Side-chain swaps in a minibinder against an acyl carrier-related protein

The target was the peptide maturation system acyl carrier-related protein from Faecalicatena contorta.

Target sequence: MCTINEFNKIMVKRSGIDFSQNTQLWNTPLLGNELNIPVRELILIYFDIESVFKFKVPEDEIIEGCFKTYDSILKMIKKYVTLEY

Starting binder sequence: QSKLEKYLGLSEEELKKAFEKKYGGSPKEVEKIVEKIKNNLKDISFEEFEKKSPKFKRIKKFLEFIIEEAEGDIIKAVEALLEFKKQFQ

Predicted structure:
């Protein structure tokens, strides 16, 4: 199982963006004007992550803004799930 | 109160202004959209959803994050509330 590949599949599915091929976008706000991901899709990303990786995102991570960017989500996943390359 | 309740309590006029600005459609089309939105928003009760779902607290925190990230964009906030409602129907 390649955990980072599963995360990238979620992001391609929901955003249409392959972040592995667009590293310049890793720190761009997902809901911001550049990426402008629909709110509905960000909600579905949240649910997909909990479903695929079988953990519940702690409230403190959400409050601190972990869902702001691809990179902040990836860093949060790494805390709770071992990623394979 | 909370920003969630602020957006639940938007007047018909506030919604019309926001949606006319975005859609540029006829007043009649905007009026239909706004009526549909108001009808869907009035059914949202966070107290009732919390009683029905242990997951509600975490999902509410996520909804609050989205609304804060939207920085006062009424349309994004309303879309978040409506999608949230779908998760608990």
């Amino acid at each position: 199982m390649c955990t980072i590949n599963e995360f990238n599949k979620i992001m391609v599915k929901r955003s249409g963006i392959d972040f592995s091929q667009n590293t310049q976008l890793w720190n761009t706000p997902l809901l911001g004007n550049e990426l402008n991901i629909p709110v509905r899709e960000l909600i579905l990303i949240y649910f997909d992550i909990e479903s695929v990786f079988k953990f519940k995102v702690p409230e403190d991570e959400i409050i601190e803004g972990c869902f702001k960017t691809y990179d902040s989500i990836l860093k949060m996943i790494k805390k709770y799930v071992t990623l394979e390359y | 109160q909370s920003k969630l309740e602020k957006y639940l309590g938007l007047s018909e006029e506030e919604l019309k202004k926001a949606f006319e600005k975005k859609y540029g459609g006829s007043p009649k089309e905007v009026e239909k959209i706004v009526e549909k939105i108001k009808n869907n928003l009035k059914d949202i009760s966070f107290e009732e959803f919390e009683k029905k779902s242990p997951k509600f607290k975490r999902i509410k925190k996520f909804l609050e994050f989205i609304i804060e990230e939207a920085e006062g964009d009424i349309i994004k906030a309303v879309e978040a509330l409506l999608e949230f409602k779908k998760q608990f129907q």

All structures and binding effects here are computed estimates that only experiments could confirm.

The first design swapped F to E at position 65 and E to S at position 69, both in the binder's fifth helix. I'd call the pair a predicted loser for binding. F65 had rested against the target's G65, F67 and K68, whereas glutamate reached I62 and G65. The short serine fell away from the target's L31 and K68. Either loss of packing could have mattered.

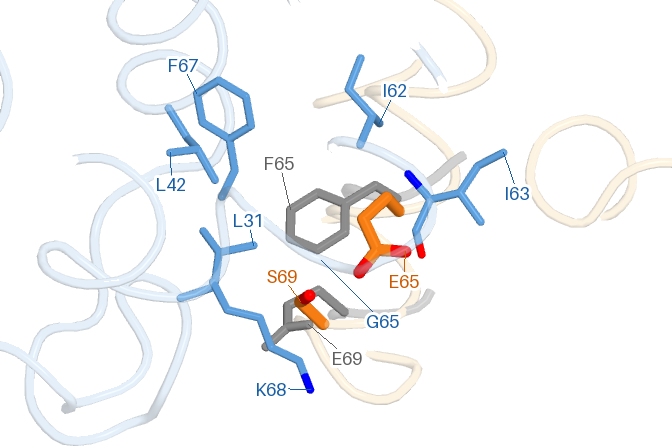
F to E at 65 and E to S at 69 near the target's L31, G65, F67 and K68, with old side chains gray, new ones orange and target residues blue. Throughout, dashed lines are the polar contacts of just the one model drawn; the description keeps to bonds found in a majority of the models.

Next came K to Y at position 61 and A to M at position 80, in the sixth helix. The predicted binding verdict was much worse. K61 had lain against the target's E59 and I63, and A80 had grazed V39 and I43. The new complex could not be modelled reliably, so the cause remained uncertain.

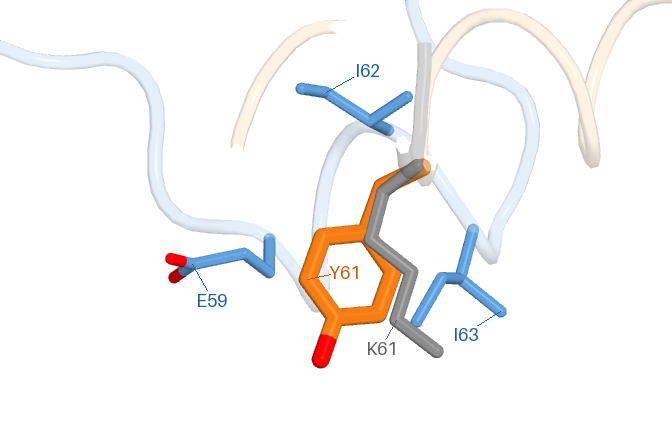
K to Y at 61 beside the target's E59, I62 and I63.

Swapping K to Y at position 76, in the sixth helix, was expected to weaken binding. Both side chains touched the target's V39, but only lysine hydrogen-bonded to the backbone of L31. Its flexible, amine-tipped chain probably suited that loop better than a rigid ring.

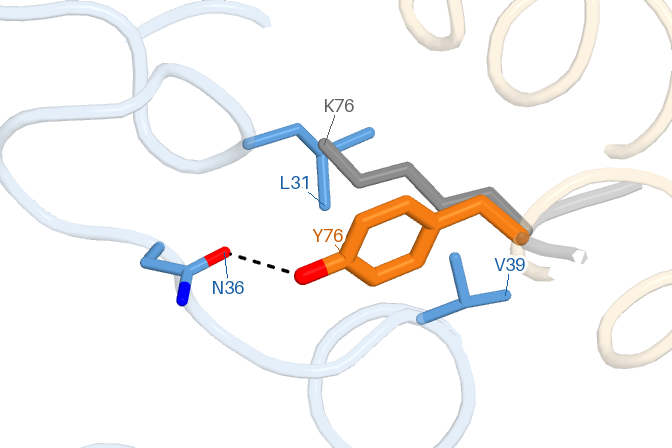
K to Y at 76 near the target's L31, N36 and V39.

I'd call R to F at position 58 with I to Y at position 66, both in the fifth helix, a loser in the predictions. R58 had formed a salt bridge with the target's E50 and a hydrogen bond with Y46, while phenylalanine only leaned on E59. Tyrosine traded the target's V39 and I43 for L31, L42, I62 and F67, bonding to the F67 backbone. Extra contacts did not guarantee a better design.

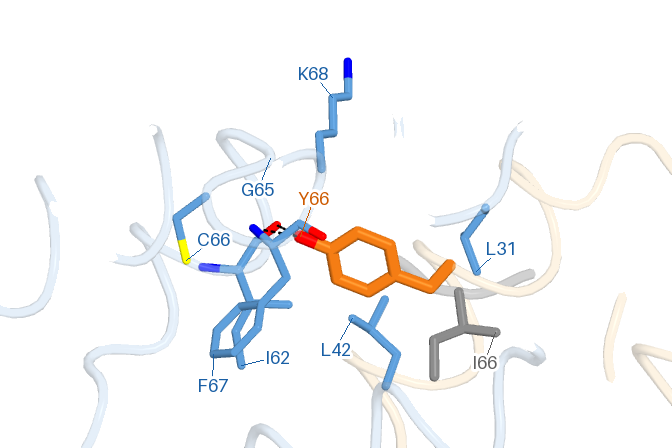
I to Y at 66 among the target's L31, L42, I62 and F67.

For F to I at position 65 alone, the computed verdict was weaker binding. Isoleucine shifted to the target's I62 and I63, leaving G65, F67 and K68. Being hydrophobic was apparently not enough, and that loop seemed to prefer a broad, flat ring.

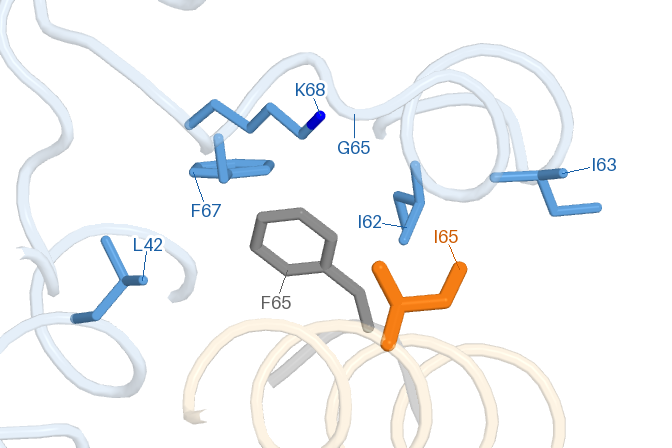
F to I at 65 near the target's I62, I63, G65, F67 and K68.

Swapping A to E at position 80 and E to R at position 83, in the sixth helix, was expected to weaken binding. The new glutamate reached the target's R40 and I43. However, E83's salt bridge with R40 gave way to two positive charges close together, a plausible penalty that the paired swap could not isolate.

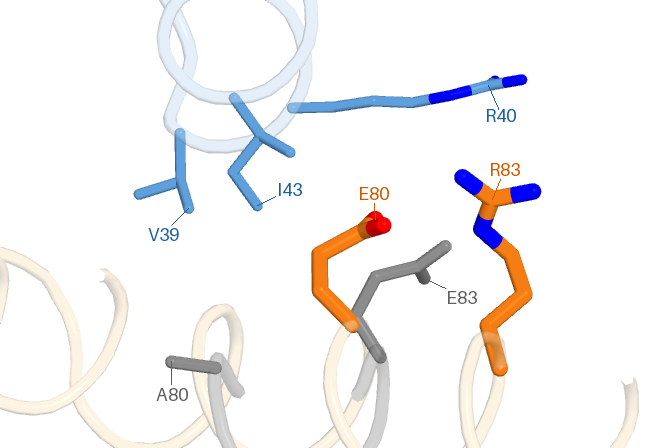
A to E at 80 and E to R at 83 by the target's V39, R40 and I43, with the old binder laid onto the new pose.

I'd call K to H at position 61 with E to D at position 69 neutral for predicted binding. Histidine kept the target's E59 and I63 and added I62. Aspartate still touched L31 and formed a salt bridge with K68. These additions brought no clear gain, so the pair was not kept.

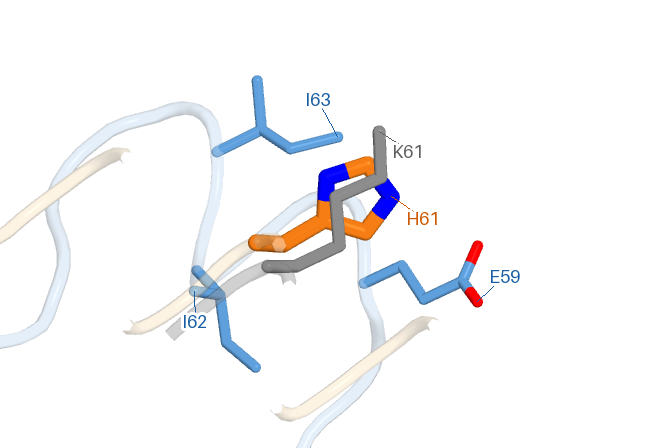
K to H at 61 beside the target's E59, I62 and I63.

The modelled verdict on K to M at position 61 was steady binding. Methionine covered the target's E59 and I63 as lysine had, suggesting that a positive charge was dispensable here.

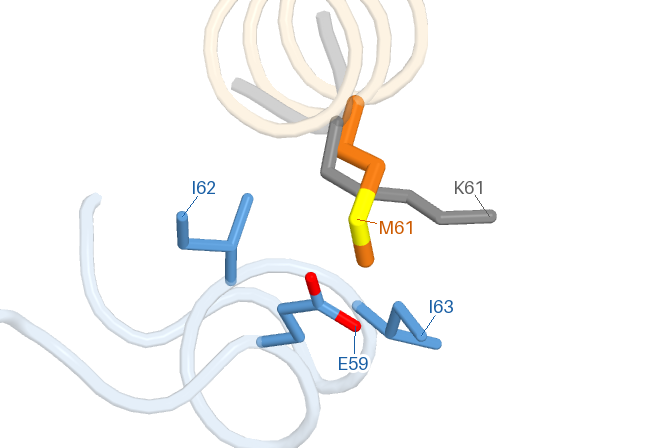
K to M at 61 near the target's E59, I62 and I63.

Swapping K to A at position 57, in the fifth helix, was expected to leave binding about as it was. Both residues only brushed the target's E59, so there was probably little to lose. The starting binder remained the best design so far.

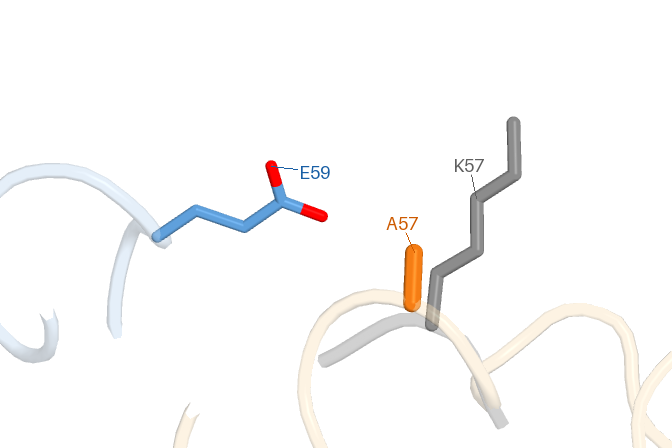
K to A at 57 next to the target's E59.

I'd call I to M at position 59, in the fifth helix, a predicted winner. Isoleucine had touched only the target's F47, while methionine reached Y46 as well. Its longer, flexible, sulfur-containing chain likely fitted better against these aromatic rings. This became the best design so far.

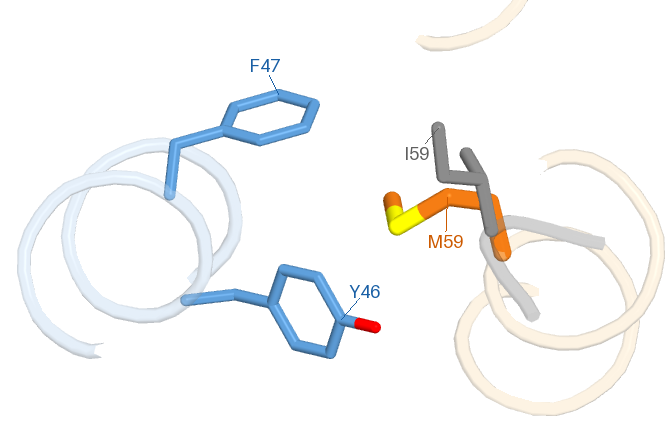
I to M at 59 against the target's Y46 and F47.

The next design added L to I at position 10 and F to Y at position 62, and the predicted verdict was improved binding. Position 10 sat in a loop with no lasting target contact. In the fifth helix, tyrosine preserved phenylalanine's packing against the target's L42, I43, Y46, I62 and F67, and added a hydrogen bond to the L42 backbone. That bond was an appealing explanation, though neither swap was tested alone. Both were carried forward.

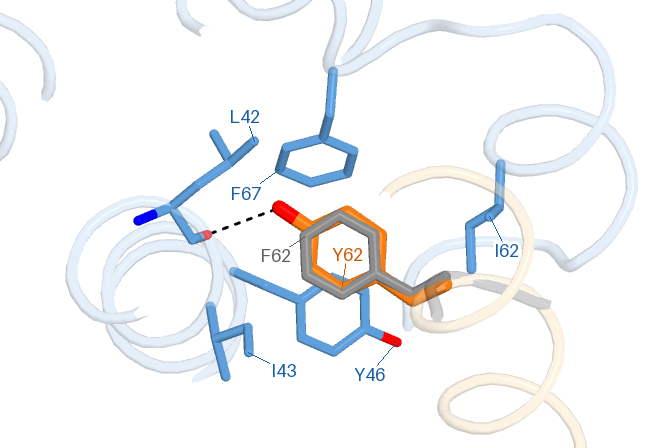
F to Y at 62 among the target's L42, I43, Y46, I62 and F67.

Swapping R to D at position 58 and E to Q at position 83 was expected to weaken binding sharply. Arginine had paired with the target's E50 and bonded to the V57 backbone. Aspartate lost both and put a negative charge near E59, a likely mismatch. Glutamine kept glutamate's packing on the target's R40 and I43, though losing its charge may also have contributed.

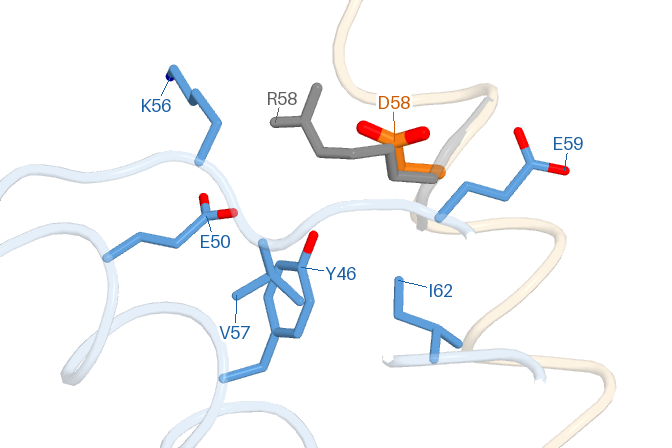
R to D at 58 near the target's E50, K56, V57 and E59.

I'd call L to Y at position 4 with Q to I at position 87 a winner in the predictions. Position 4, in the first helix, made no stable target contact. Near the end of the sixth helix, glutamine had rested on the target's F47, while isoleucine only skimmed I43 and F47. The contacts did not explain the gain, but both swaps joined the best design so far.

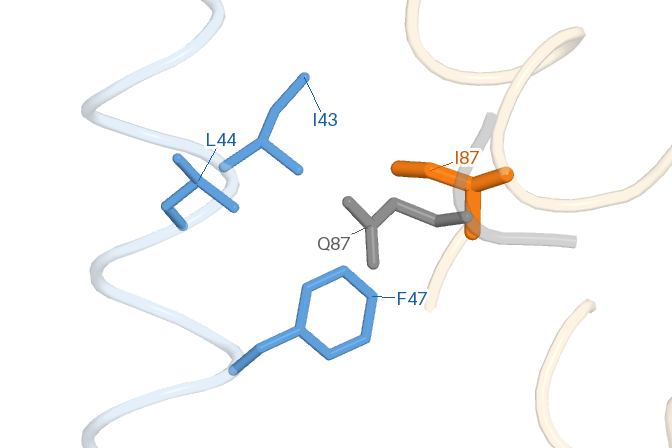
Q to I at 87 near the target's I43, L44 and F47.

For K to L at position 38, in the third helix, the computed binding verdict was worse. Neither residue had a lasting contact with the target, so the interface offered no explanation.

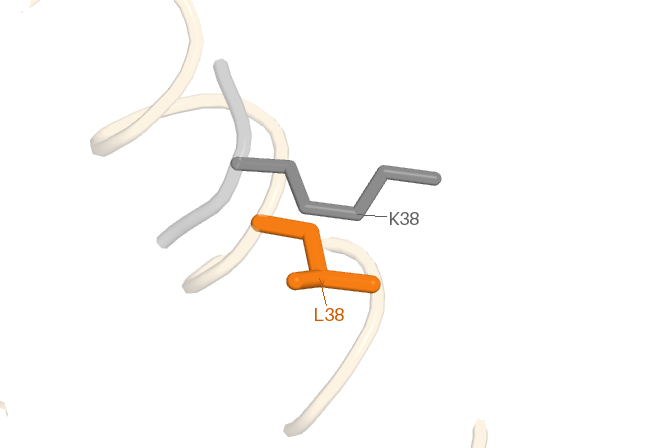
K to L at 38, with no target residue close enough to draw.

Swapping K to E at position 57 and I to E at position 87 was expected to weaken binding greatly. The binder's E57 sat near the target's like-charged E59, and E87 pressed a charged side chain against the nonpolar F47. Since alanine had been tolerated at 57, any harm there probably came from adding an acid rather than losing lysine.

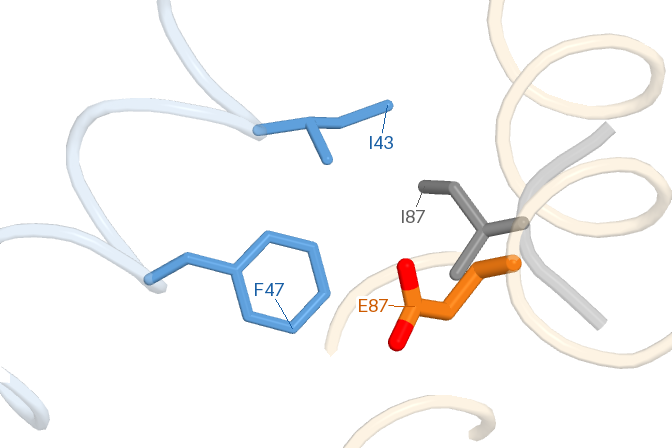
I to E at 87 beside the target's I43 and F47.

I'd call E to H at position 69 with K to T at position 76 a heavy predicted loser. Histidine lost the target's K68 and scarcely met L31. Threonine, much shorter than lysine, lost hydrogen bonds to the L31 backbone and N36. This matched the earlier tyrosine result at 76, although both swaps may have contributed.

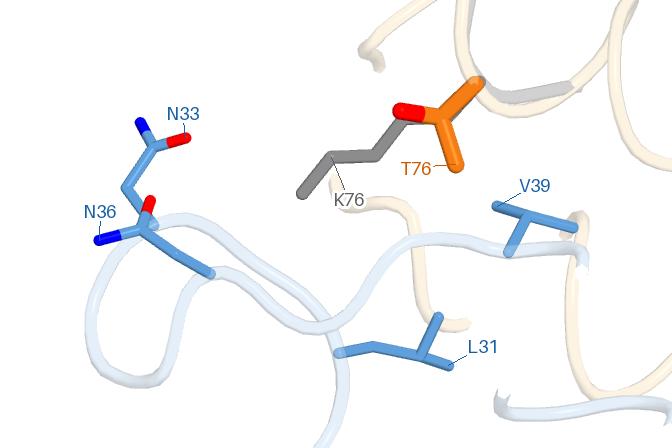
K to T at 76 near the target's L31, N33, N36 and V39.

For F to Q at position 65 with E to V at position 83, the predicted verdict was far weaker binding. Glutamine retained the target's G65 but left F67 and K68, as the other replacements for F65 had. Valine still packed on the target's R40 and I43, but offered no charge to complement the arginine.

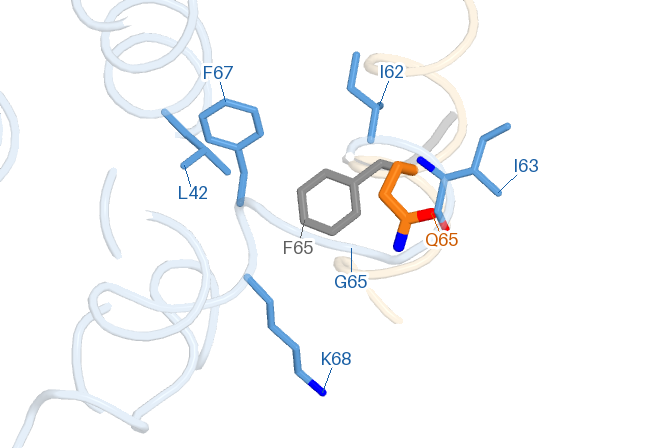
F to Q at 65 near the target's G65, F67 and K68.

The best design overall carried L to Y at position 4, L to I at position 10, I to M at position 59, F to Y at position 62 and Q to I at position 87. It was predicted to bind far better than the start, with a confidently modelled interface.

Final binder sequence: QSKYEKYLGISEEELKKAFEKKYGGSPKEVEKIVEKIKNNLKDISFEEFEKKSPKFKRMKKYLEFIIEEAEGDIIKAVEALLEFKKIFQ

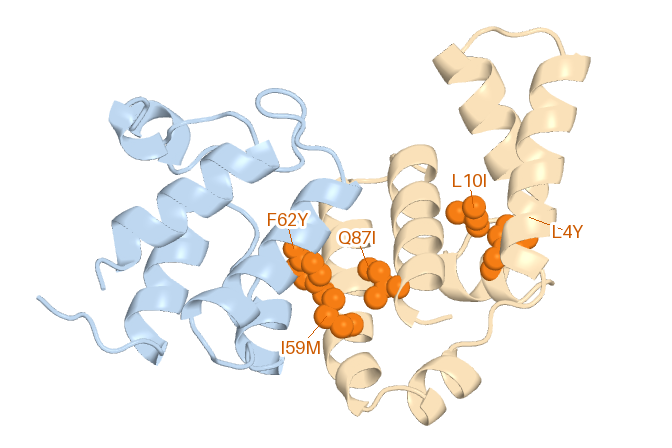
The final complex, with the target pale blue, the binder pale orange and the changed side chains as orange spheres.

For this target, the predictions favored a hydrophobic core supplied by the binder's fifth helix. It held methionine at 59 against the target's Y46 and F47, tyrosine at 62 packing around and bonding to L42, phenylalanine at 65 on the G65, F67 and K68 loop, and isoleucine at 66 on V39 and I43.

Around that core, they favored the binder's R58 opposite the target's E50, K76 bonding to L31 and N36, an acid at 69 beside K68, and E83 beside R40. Only K76 among these was tested alone. Position 61 tolerated methionine or histidine, and 57 tolerated alanine.

The predictions argued against removing the ring at 65 or the lysine at 76. More tentatively, from paired swaps, they disfavored acids at 57 and 58 near the target's E59, an acid at 87 against F47, and a positive charge facing R40.